# Design review: a minibinder against MarR

The target is the regulatory protein MarR from Gemmatirosa kalamazoonensis.

Target sequence: MRDPSGRPRGRAAASAATLDALRRIVRALRLANSGVEKSTGLSAAQLFVLEQVAAAPGASLSELAQRTLTDRTSVAAVVDRLASRGLVERRRSDVDRRRVEILPTESGRGTLEHAPHPPTRRVLMALETLDDRQLQRLAVSLTRLVRSMGLSDEPSVMLFEEDGASHDATHADAEGAAD

Starting binder sequence: SDIAVAVVATILAFMIDAIYDEALRNGGFGRRERRRLRRKARRMHRVLDRALRDPSGATPRSLFRRLRRIARSN

Predicted complex (target, then binder):
């Protein structure tokens, strides 16, 4: 597209290319997330945790929480969902009866074999294709864009958020509760 | 190392958000427990947001340590 105003044509082309890339990324993430749920019946969180269970069969809830850097209660809720669907099972350790081991079932392994990568994993895999300089420049540019849109003060609530309890964010944390 | 911190913080934000959102939406928790989980998620977001704004002030190891401490808290 030509720019009759005399502004550099490279700027207009770069803007158009950036918007096109953003639209494609957003669409791909929305379609992949929808496709994962449609083909597997699992949310992104359920698929992440199932992958961790399969990668470390016999891990405890505490160990899974450490691997995901979340708390035991939140991981347990996801494991409960997976167990109710028959994708994982719990077993008490023969060595320490207080230890509950989480194992994938054959159905859980089968689901992983046929599942597309979760949307967040696809983003991570794509970022790994960039060298350090490319990645740094991307991070700086995206951070500046987010700030320019007035989004820097928003929580980092991701694309996977839906209407519900997570929208109950309150002013309590905004009142300066540091850590 | 600034790049490593930014990448790690972004990855952790995605994963942590997915798990906490699932737990809050479908975990069957009462009002008190949901409030506790939201506070933890917000605290983790603040740690990650600070690291993204100033990557030179953090290392991946320090991020893991701070997030793990929050995760283990009541």
């Amino acid at each position: 597209m030509r720019d009759p105003s005399g502004r550099p044509r490279g700027r207009a082309a770069a803007s158009a290319a950036t918007l096109d890339a953003l639209r494609r990324i957003v669409r791909a993430l929305r379609l992949a997330n929808s496709g994962v749920e449609k083909s597997t019946g699992l949310s992104a969180a359920q698929l992440f945790v199932l992958e961790q269970v399969a990668a470390a069969p016999g891990a405890s809830l505490s160990e899974l929480a450490q691997r995901t850097l979340t708390d035991r209660t939140s991981v347990a809720a996801v494991v409960d969902r997976l167990a109710s669907r028959g994708l994982v099972e719990r077993r008490r350790s023969d060595v320490d009866r207080r230890r509950v081991e989480i194992l994938p079932t054959e159905s859980g392994r089968g689901t992983l074999e046929h599942a597309p990568h979760p949307p967040t994993r696809r983003v991570l895999m794509a970022l790994e294709t960039l060298d350090d300089r490319q990645l740094q420049r991307l991070a700086v540019s995206l951070t500046r864009l987010v700030r320019s849109m007035g989004l820097s003060d928003e929580p980092s609530v991701m694309l996977f958020e839906e209407d519900g309890a997570s929208h109950d964010a309150t002013h309590a944390d905004a009142e300066g509760a540091a850590d | 190392s600034d790049i490593a911190v930014a990448v790690v913080a972004t990855i952790l934000a995605f994963m942590i958000d997915a798990i906490y959102d699932e737990a809050l939406r479908n975990g069957g928790f009462g009002r008190r427990e949901r409030r506790r989980l939201r506070r933890k998620a917000r605290r983790m977001h603040r740690v990650l947001d600070r690291a993204l704004r100033d990557p030179s002030g953090a290392t991946p190891r320090s991020l893991f340590r701070r997030l793990r401490r929050i995760a283990r808290s009541n």

All structures and binding outcomes here are computed predictions, and none has been checked by experiment.

## Step 1: Tyr20His/Lys40Arg

Tyr20, on the binder's first helix, lies against target Thr70, Asp71 and Ser74 and hydrogen-bonds to Asp71. Lys40, on its second helix, forms a salt bridge with the same aspartate. Swapping both is expected to hurt, so the starting design remains the parent sequence, the best so far and the base for the next step.

The variant cannot be placed reliably on the target. Arginine keeps the charge, so the shorter reach of histidine is a plausible cause, but the swaps are not tested separately.

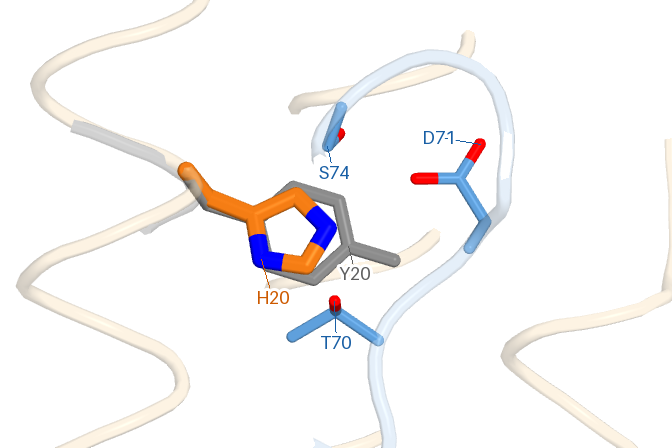
Tyr20His overlaid on the parent's pose near target Thr70, Asp71 and Ser74, with the old side chain gray, the new one orange and target residues blue. The close-ups each come from a single predicted structure, whose polar contacts are dashed; the text follows the consensus of the predictions, so the two can differ.

## Step 2: Leu67Glu

Leu67, on the binder's third helix, only grazes target Leu69. Glutamate here is expected to hurt and is dropped. No dependable binding mode emerges, perhaps because a charge is poorly suited to a spot beside a leucine, or because it disturbs the binder's own packing.

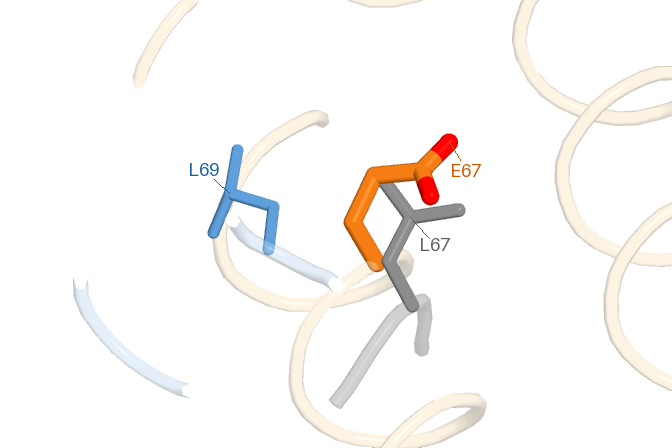
Leu67Glu beside target Leu69.

## Step 3: Arg43Val

Arg43 sits on the binder's second helix and has no lasting contact with the target. The swap is expected to hurt, and arginine stays. The variant's placement is uncertain, which the contacts do not explain. Valine's low helix propensity may contribute.

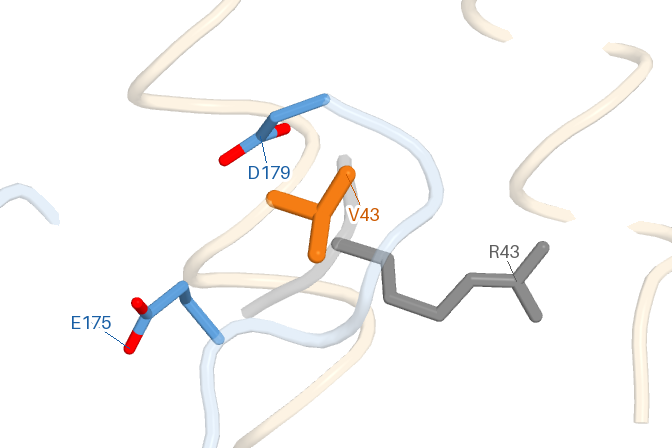
Arg43Val with target Glu175 and Asp179.

## Step 4: Arg34Ala

Binder Arg34, earlier in the same helix, also lacks a regular partner on the target. Trimming it to alanine is expected to hurt, leaving the parent sequence unchanged. The model finds no convincing arrangement for the complex, and no direct contact of the arginine accounts for that.

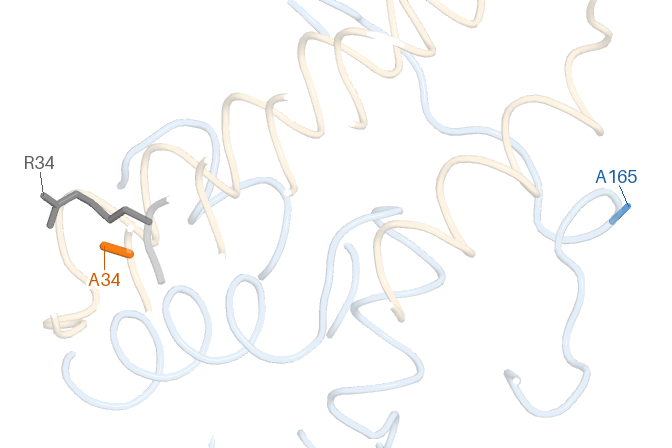
Arg34Ala with target Ala165.

## Step 5: Asp17Ser

Asp17, on the binder's first helix, rests on target Met158 and hydrogen-bonds to its backbone. Serine is expected to help, and it enters the parent sequence.

Ser17 makes no persistent target contact, and the binder shifts position. A smaller, uncharged side chain may let the helix settle better overall, which would outweigh the lost hydrogen bond.

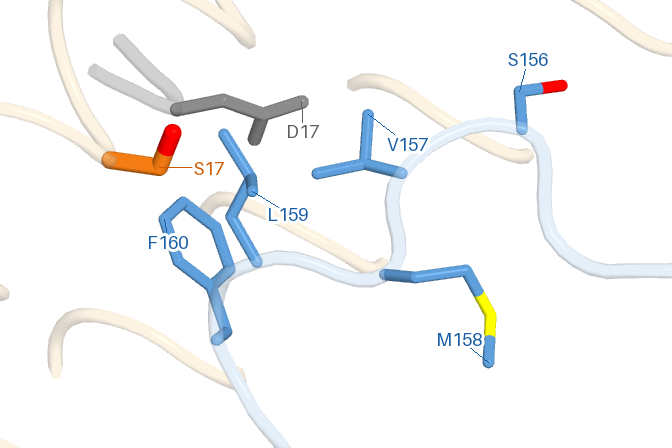
Asp17Ser beside the target segment from Ser156 to Phe160.

## Step 6: Leu37Phe/Leu52Val

Both leucines belong to the binder's second helix, where Leu37 brushes target Asp71 and Ser74, and Leu52 brushes target Ser156. The pair is expected to hurt badly and is discarded.

There is no trustworthy pose to inspect. Phenylalanine might crowd its neighbours, or valine might weaken the helix, but neither can be singled out.

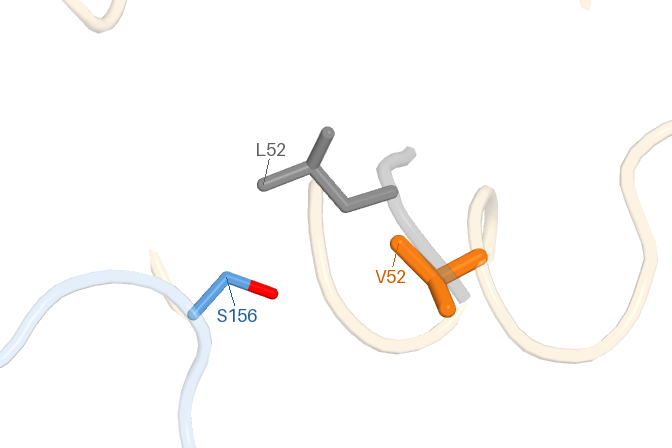
Leu52Val overlaid on the parent's pose near target Ser156.

## Step 7: Met15Leu/Arg68Phe

Met15, on the binder's first helix, leans on target Phe48, while Arg68, on its third, lies against target Leu69. These swaps are expected to hurt a great deal, and neither is kept.

The complex loses its well-defined geometry. Both new side chains are hydrophobic, as are the partners of the old ones, which suggests that matching hydrophobicity is not enough at one or both sites.

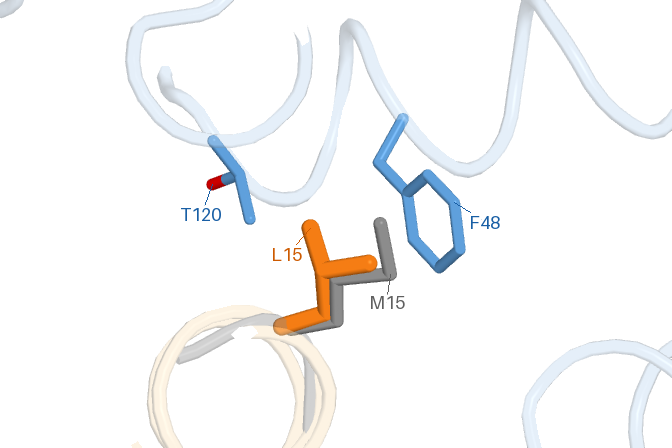
Met15Leu overlaid on the parent's pose with target Phe48 and Thr120.

## Step 8: Asn26His

Asn26, near the end of the binder's first helix, touches target Arg81 and hydrogen-bonds to it. The change to histidine is expected to help and is carried forward.

His26 stays against the arginine without the hydrogen bond, and the binder moves again. Its flat ring may offer a better packing surface than the amide does, though the gain could also come from the repositioning.

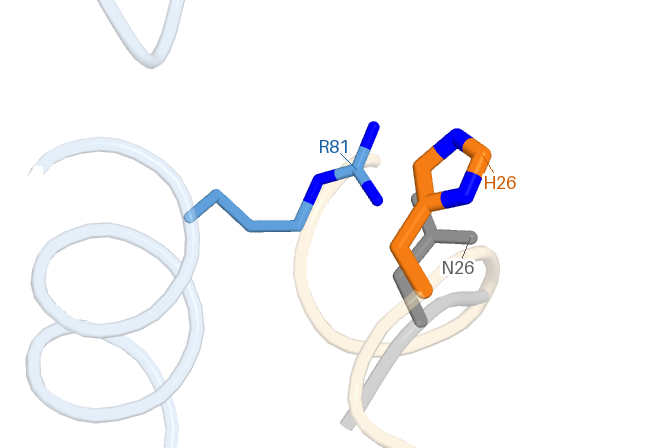
Asn26His beside target Arg81.

## Step 9: Ile11Gln/Phe64Glu

Ile11, on the binder's first helix, makes glancing contact with target Thr120. Phe64, on its third, sits against target Leu69. Making both polar is expected to help, and the pair joins the parent sequence.

Gln11 now reaches target Leu124, and Glu64 keeps the contact with target Leu69, while binder Leu52 loses its packing against target Ser156. Long polar side chains can lay their methylene groups on a leucine and leave their tips in water, which may be happening here. The share of each swap is unknown.

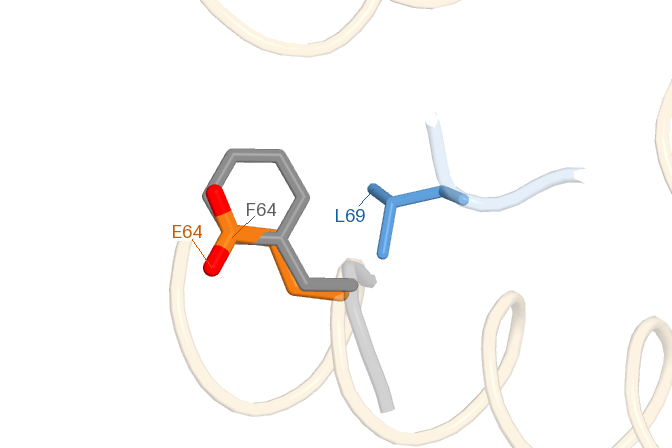
Phe64Glu beside target Leu69.

## Step 10: Val7Trp/Asp21Tyr/Leu67Asn

On the binder's first helix, Val7 contacts target Leu124 and Asp21 skims target Leu159. Binder Leu67 by now rests on target Leu69. The combination is expected to hurt severely and is set aside.

No reliable pose is found. Asparagine at position 67 echoes the unfavorable polar swap of step 2, but either large aromatic could also obstruct the first helix.

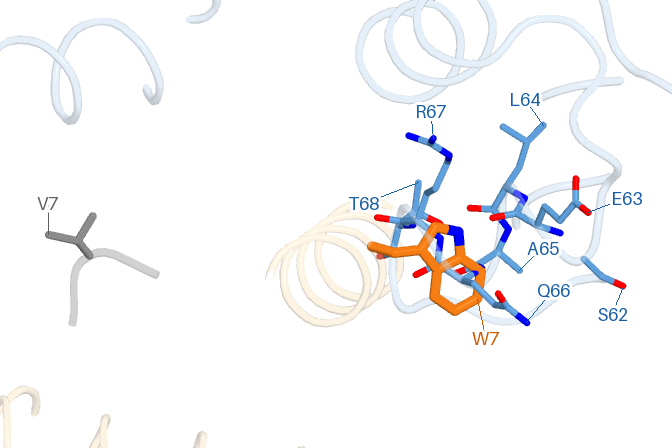
Val7Trp overlaid on the parent's pose with the target segment from Ser62 to Thr68.

## Step 11: Thr10Phe/His45Gln

Thr10, on the binder's first helix, has no consistent target contact, and His45, on its second, lies against target Leu159. Together the swaps are expected to hurt greatly, so the parent sequence stands.

The variant has no settled position on the target. This step alone cannot distinguish added bulk at position 10 from loss of the ring at position 45.

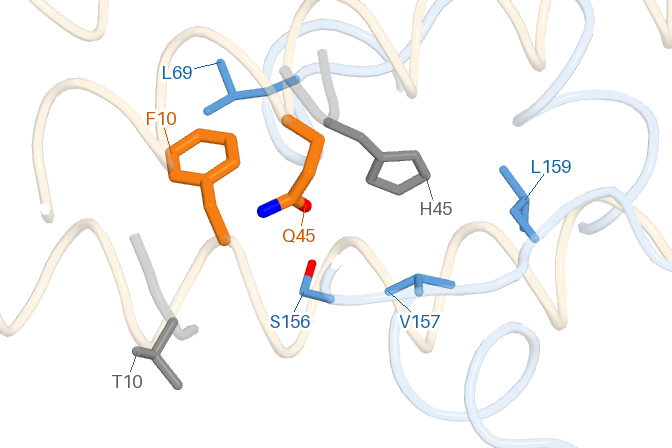
Thr10Phe/His45Gln overlaid on the parent's pose with target Leu69, Ser156, Val157 and Leu159.

## Step 12: His45Gln

Here only binder His45, the neighbour of target Leu159, is changed. Glutamine alone is expected to hurt badly and is rejected.

The placement is again unreliable, so this swap is enough to account for the previous result. Glutamine can mimic some of histidine's hydrogen bonding but not its shape, suggesting that the ring matters against this target loop.

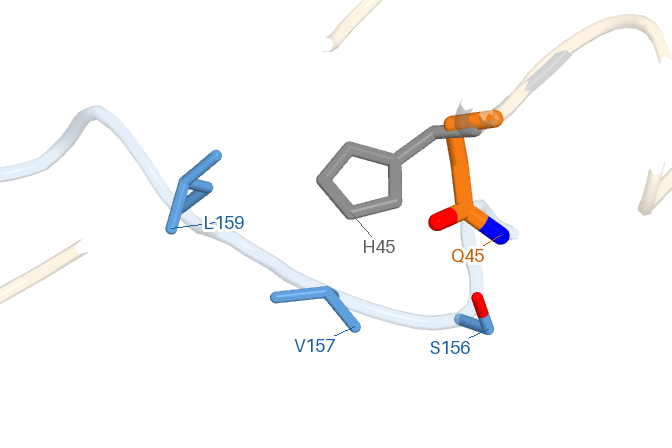
His45Gln overlaid on the parent's pose near target Ser156, Val157 and Leu159.

## Step 13: Thr10Phe/Met15Gln/Arg61Glu

Binder Thr10 and third-helix Arg61 have no stable target partners, while binder Met15 touches target Phe48 and Thr68. This set is expected to help, and all three swaps pass into the parent sequence.

Phe10 covers target Thr120, Val123 and Leu124, Gln15 retains target Phe48, and Glu61 stays out of the interface. As the pose adjusts, binder Phe14 gains target Leu29 and Asn33, and binder Ile19 gains target Phe48. Binder Ile3 and Ala18 lose target Leu135 and Phe48, respectively.

An aromatic ring filling a largely hydrophobic patch is an appealing explanation, although its effect is not isolated. Thr10Phe also appears in step 11, a reminder that a swap from a losing combination can merit another try.

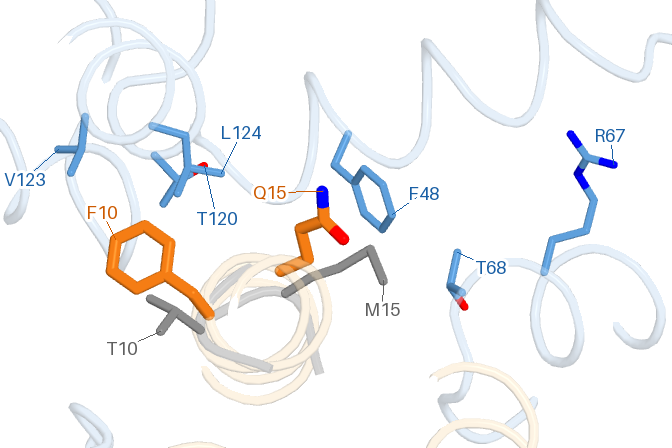
Thr10Phe/Met15Gln with target Phe48, Thr68, Thr120, Val123 and Leu124.

## Step 14: Ala23Ile/His45Phe

Ala23, on the binder's first helix, sits against target Ser74, and binder His45 now contacts target Val157 and Leu159. The larger, more hydrophobic pair is expected to hurt substantially and is not adopted.

Ile23 still meets target Ser74, and Phe45 touches target Val157 and Phe160. Nearby, binder Ile16 trades target Thr70 for Leu69, and binder Ile19 trades target Val49 for Ala45. Binder Tyr20 gains a hydrogen bond to the backbone of target Leu69, while binder Phe14 loses target Asn33. Isoleucine may wedge the first helix out of its best fit, or position 45 may need histidine's polarity as well as a ring.

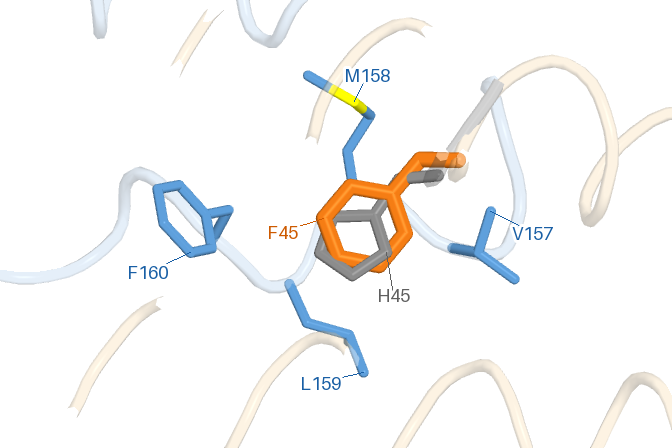
His45Phe beside target Val157, Met158, Leu159 and Phe160.

## Step 15: Phe10Leu/Gln11Lys

Binder Phe10 spans target Thr120, Val123 and Leu124, and binder Gln11 shares that leucine. Replacing them is expected to hurt, so both stay.

Leu10 only just reaches target Leu124, whereas Lys11 keeps its contact there. Binder Val7 loses that leucine, and binder Phe14 loses target Leu29 and Asn33. New packing of binder Ile3 on target Asp132 and Leu135, and of binder Lys40 on target Asp71, apparently does not compensate. The pattern points to leucine being too small for the patch, though lysine's charge may contribute.

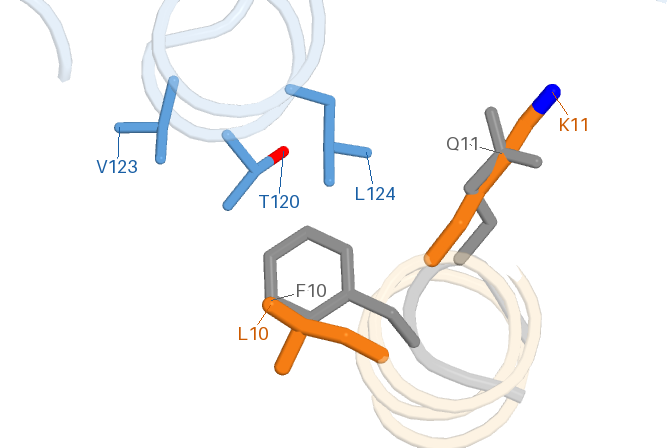
Phe10Leu/Gln11Lys with target Thr120, Val123 and Leu124.

## Step 16: Val7Ala/Met44Ser

Binder Val7 rests on target Leu124, and Met44, on the binder's second helix, lightly touches target Leu69. Shrinking both is expected to help, and this variant becomes the parent sequence.

Ala7 keeps target Leu124, while Ser44 has no regular target contact. Binder Leu37 and Lys40 gain packing against target Asp71. Less bulk may let the second helix approach the target more closely, but either swap could be responsible.

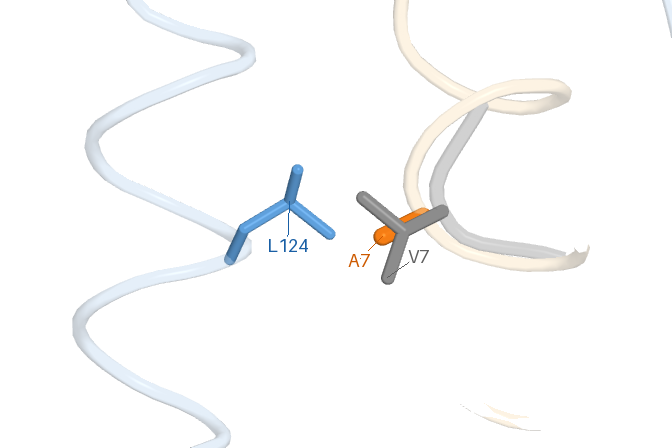
Val7Ala beside target Leu124.

## Step 17: Asp21Asn/Glu64Met

Binder Asp21 is in marginal contact with target Glu161, and binder Glu64 lies on target Leu69. The swaps are expected to make little difference, and the parent sequence is retained.

Asn21 hydrogen-bonds to target Asn33 and the backbone of target Leu159, binder Ala18 gains target Asn33, and Met64 stays on target Leu69. The new hydrogen bonds may merely repay the cost of displacing water, or the two swaps may offset each other.

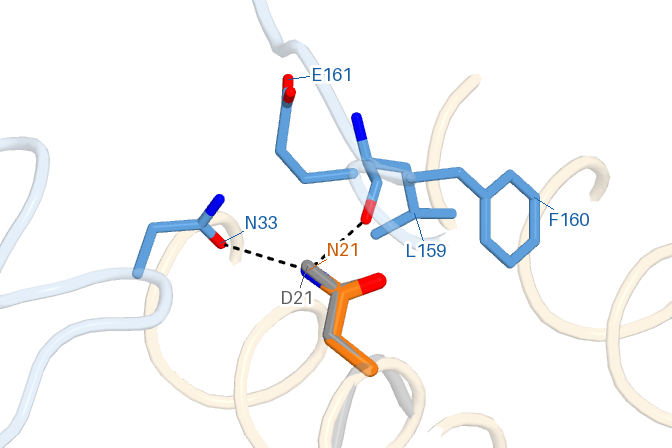
Asp21Asn with target Asn33, Leu159, Phe160 and Glu161.

## Step 18: Arg35Ala

Arg35, on the binder's second helix, forms no sustained contact with the target. Alanine is expected neither to help nor to hurt and is not carried forward. It makes no lasting contact either, consistent with an exposed, tolerant site. The same swap at neighbouring position 34 is unfavorable in an earlier parent, so lack of contact is an imperfect guide.

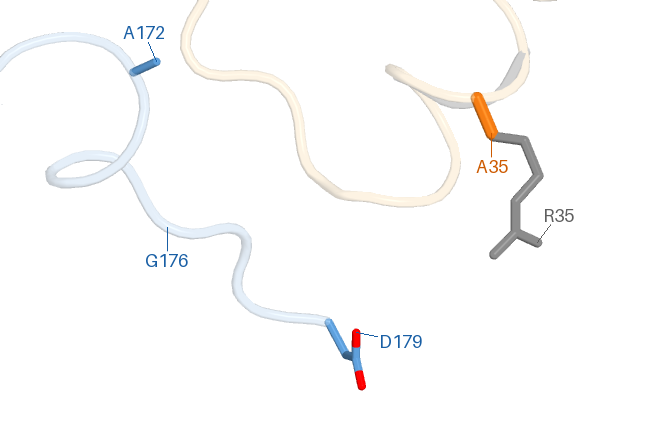
Arg35Ala with target Ala172, Gly176 and Asp179.

## The resulting design and what MarR wants

The best design comes from step 16 and carries Val7Ala/Thr10Phe/Ile11Gln/Met15Gln/Asp17Ser/Asn26His/Met44Ser/Arg61Glu/Phe64Glu. Together these swaps are expected to help greatly relative to the start, and the interface is modelled with confidence.

Final binder sequence: SDIAVAAVAFQLAFQISAIYDEALRHGGFGRRERRRLRRKARRSHRVLDRALRDPSGATPESLERRLRRIARSN

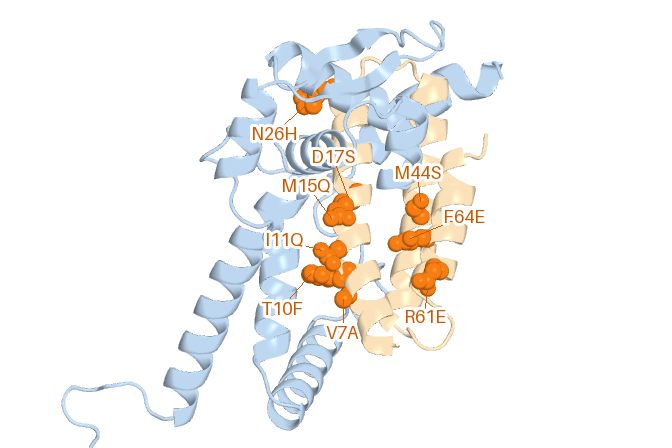
The whole final complex, with the target pale blue, the binder pale orange and side chains that differ from the start as orange spheres.

The predictions favor an interface carried mainly by the binder's first helix. Aromatic Phe10 covers target Thr120, Val123 and Leu124, with small Ala7 and neutral Gln11 alongside. Binder Phe14 reaches target Leu29, Ala32 and Asn33, and aliphatic Ile19 fits against target Phe48 and Val49. Further along, the chemistry turns polar: binder Tyr20 hydrogen-bonds to the backbone of target Asp71, and binder Glu22 bonds to target Ser43 and Gln46 and pairs with target Arg81, on which binder His26 rests. Serine is preferred to aspartate at binder position 17, and alanine is the safer choice at 23.

On the binder's second helix, the favored design keeps positive Arg36 and Lys40 beside target Asp71, and His45 against target Val157 and Met158. Binder Asp49 and Arg53 add hydrogen bonds to the same loop that His45 contacts. The third helix gathers around target Leu69, where binder position 64 appears to accept glutamate or methionine but position 67 is best left as leucine.

The predictions argue most directly against His45Gln, Leu67Glu, Arg34Ala and Arg43Val in the binder, each unfavorable on its own. They also discourage extra bulk at binder positions 7, 21, 23 and 37, although that evidence comes only from combined swaps.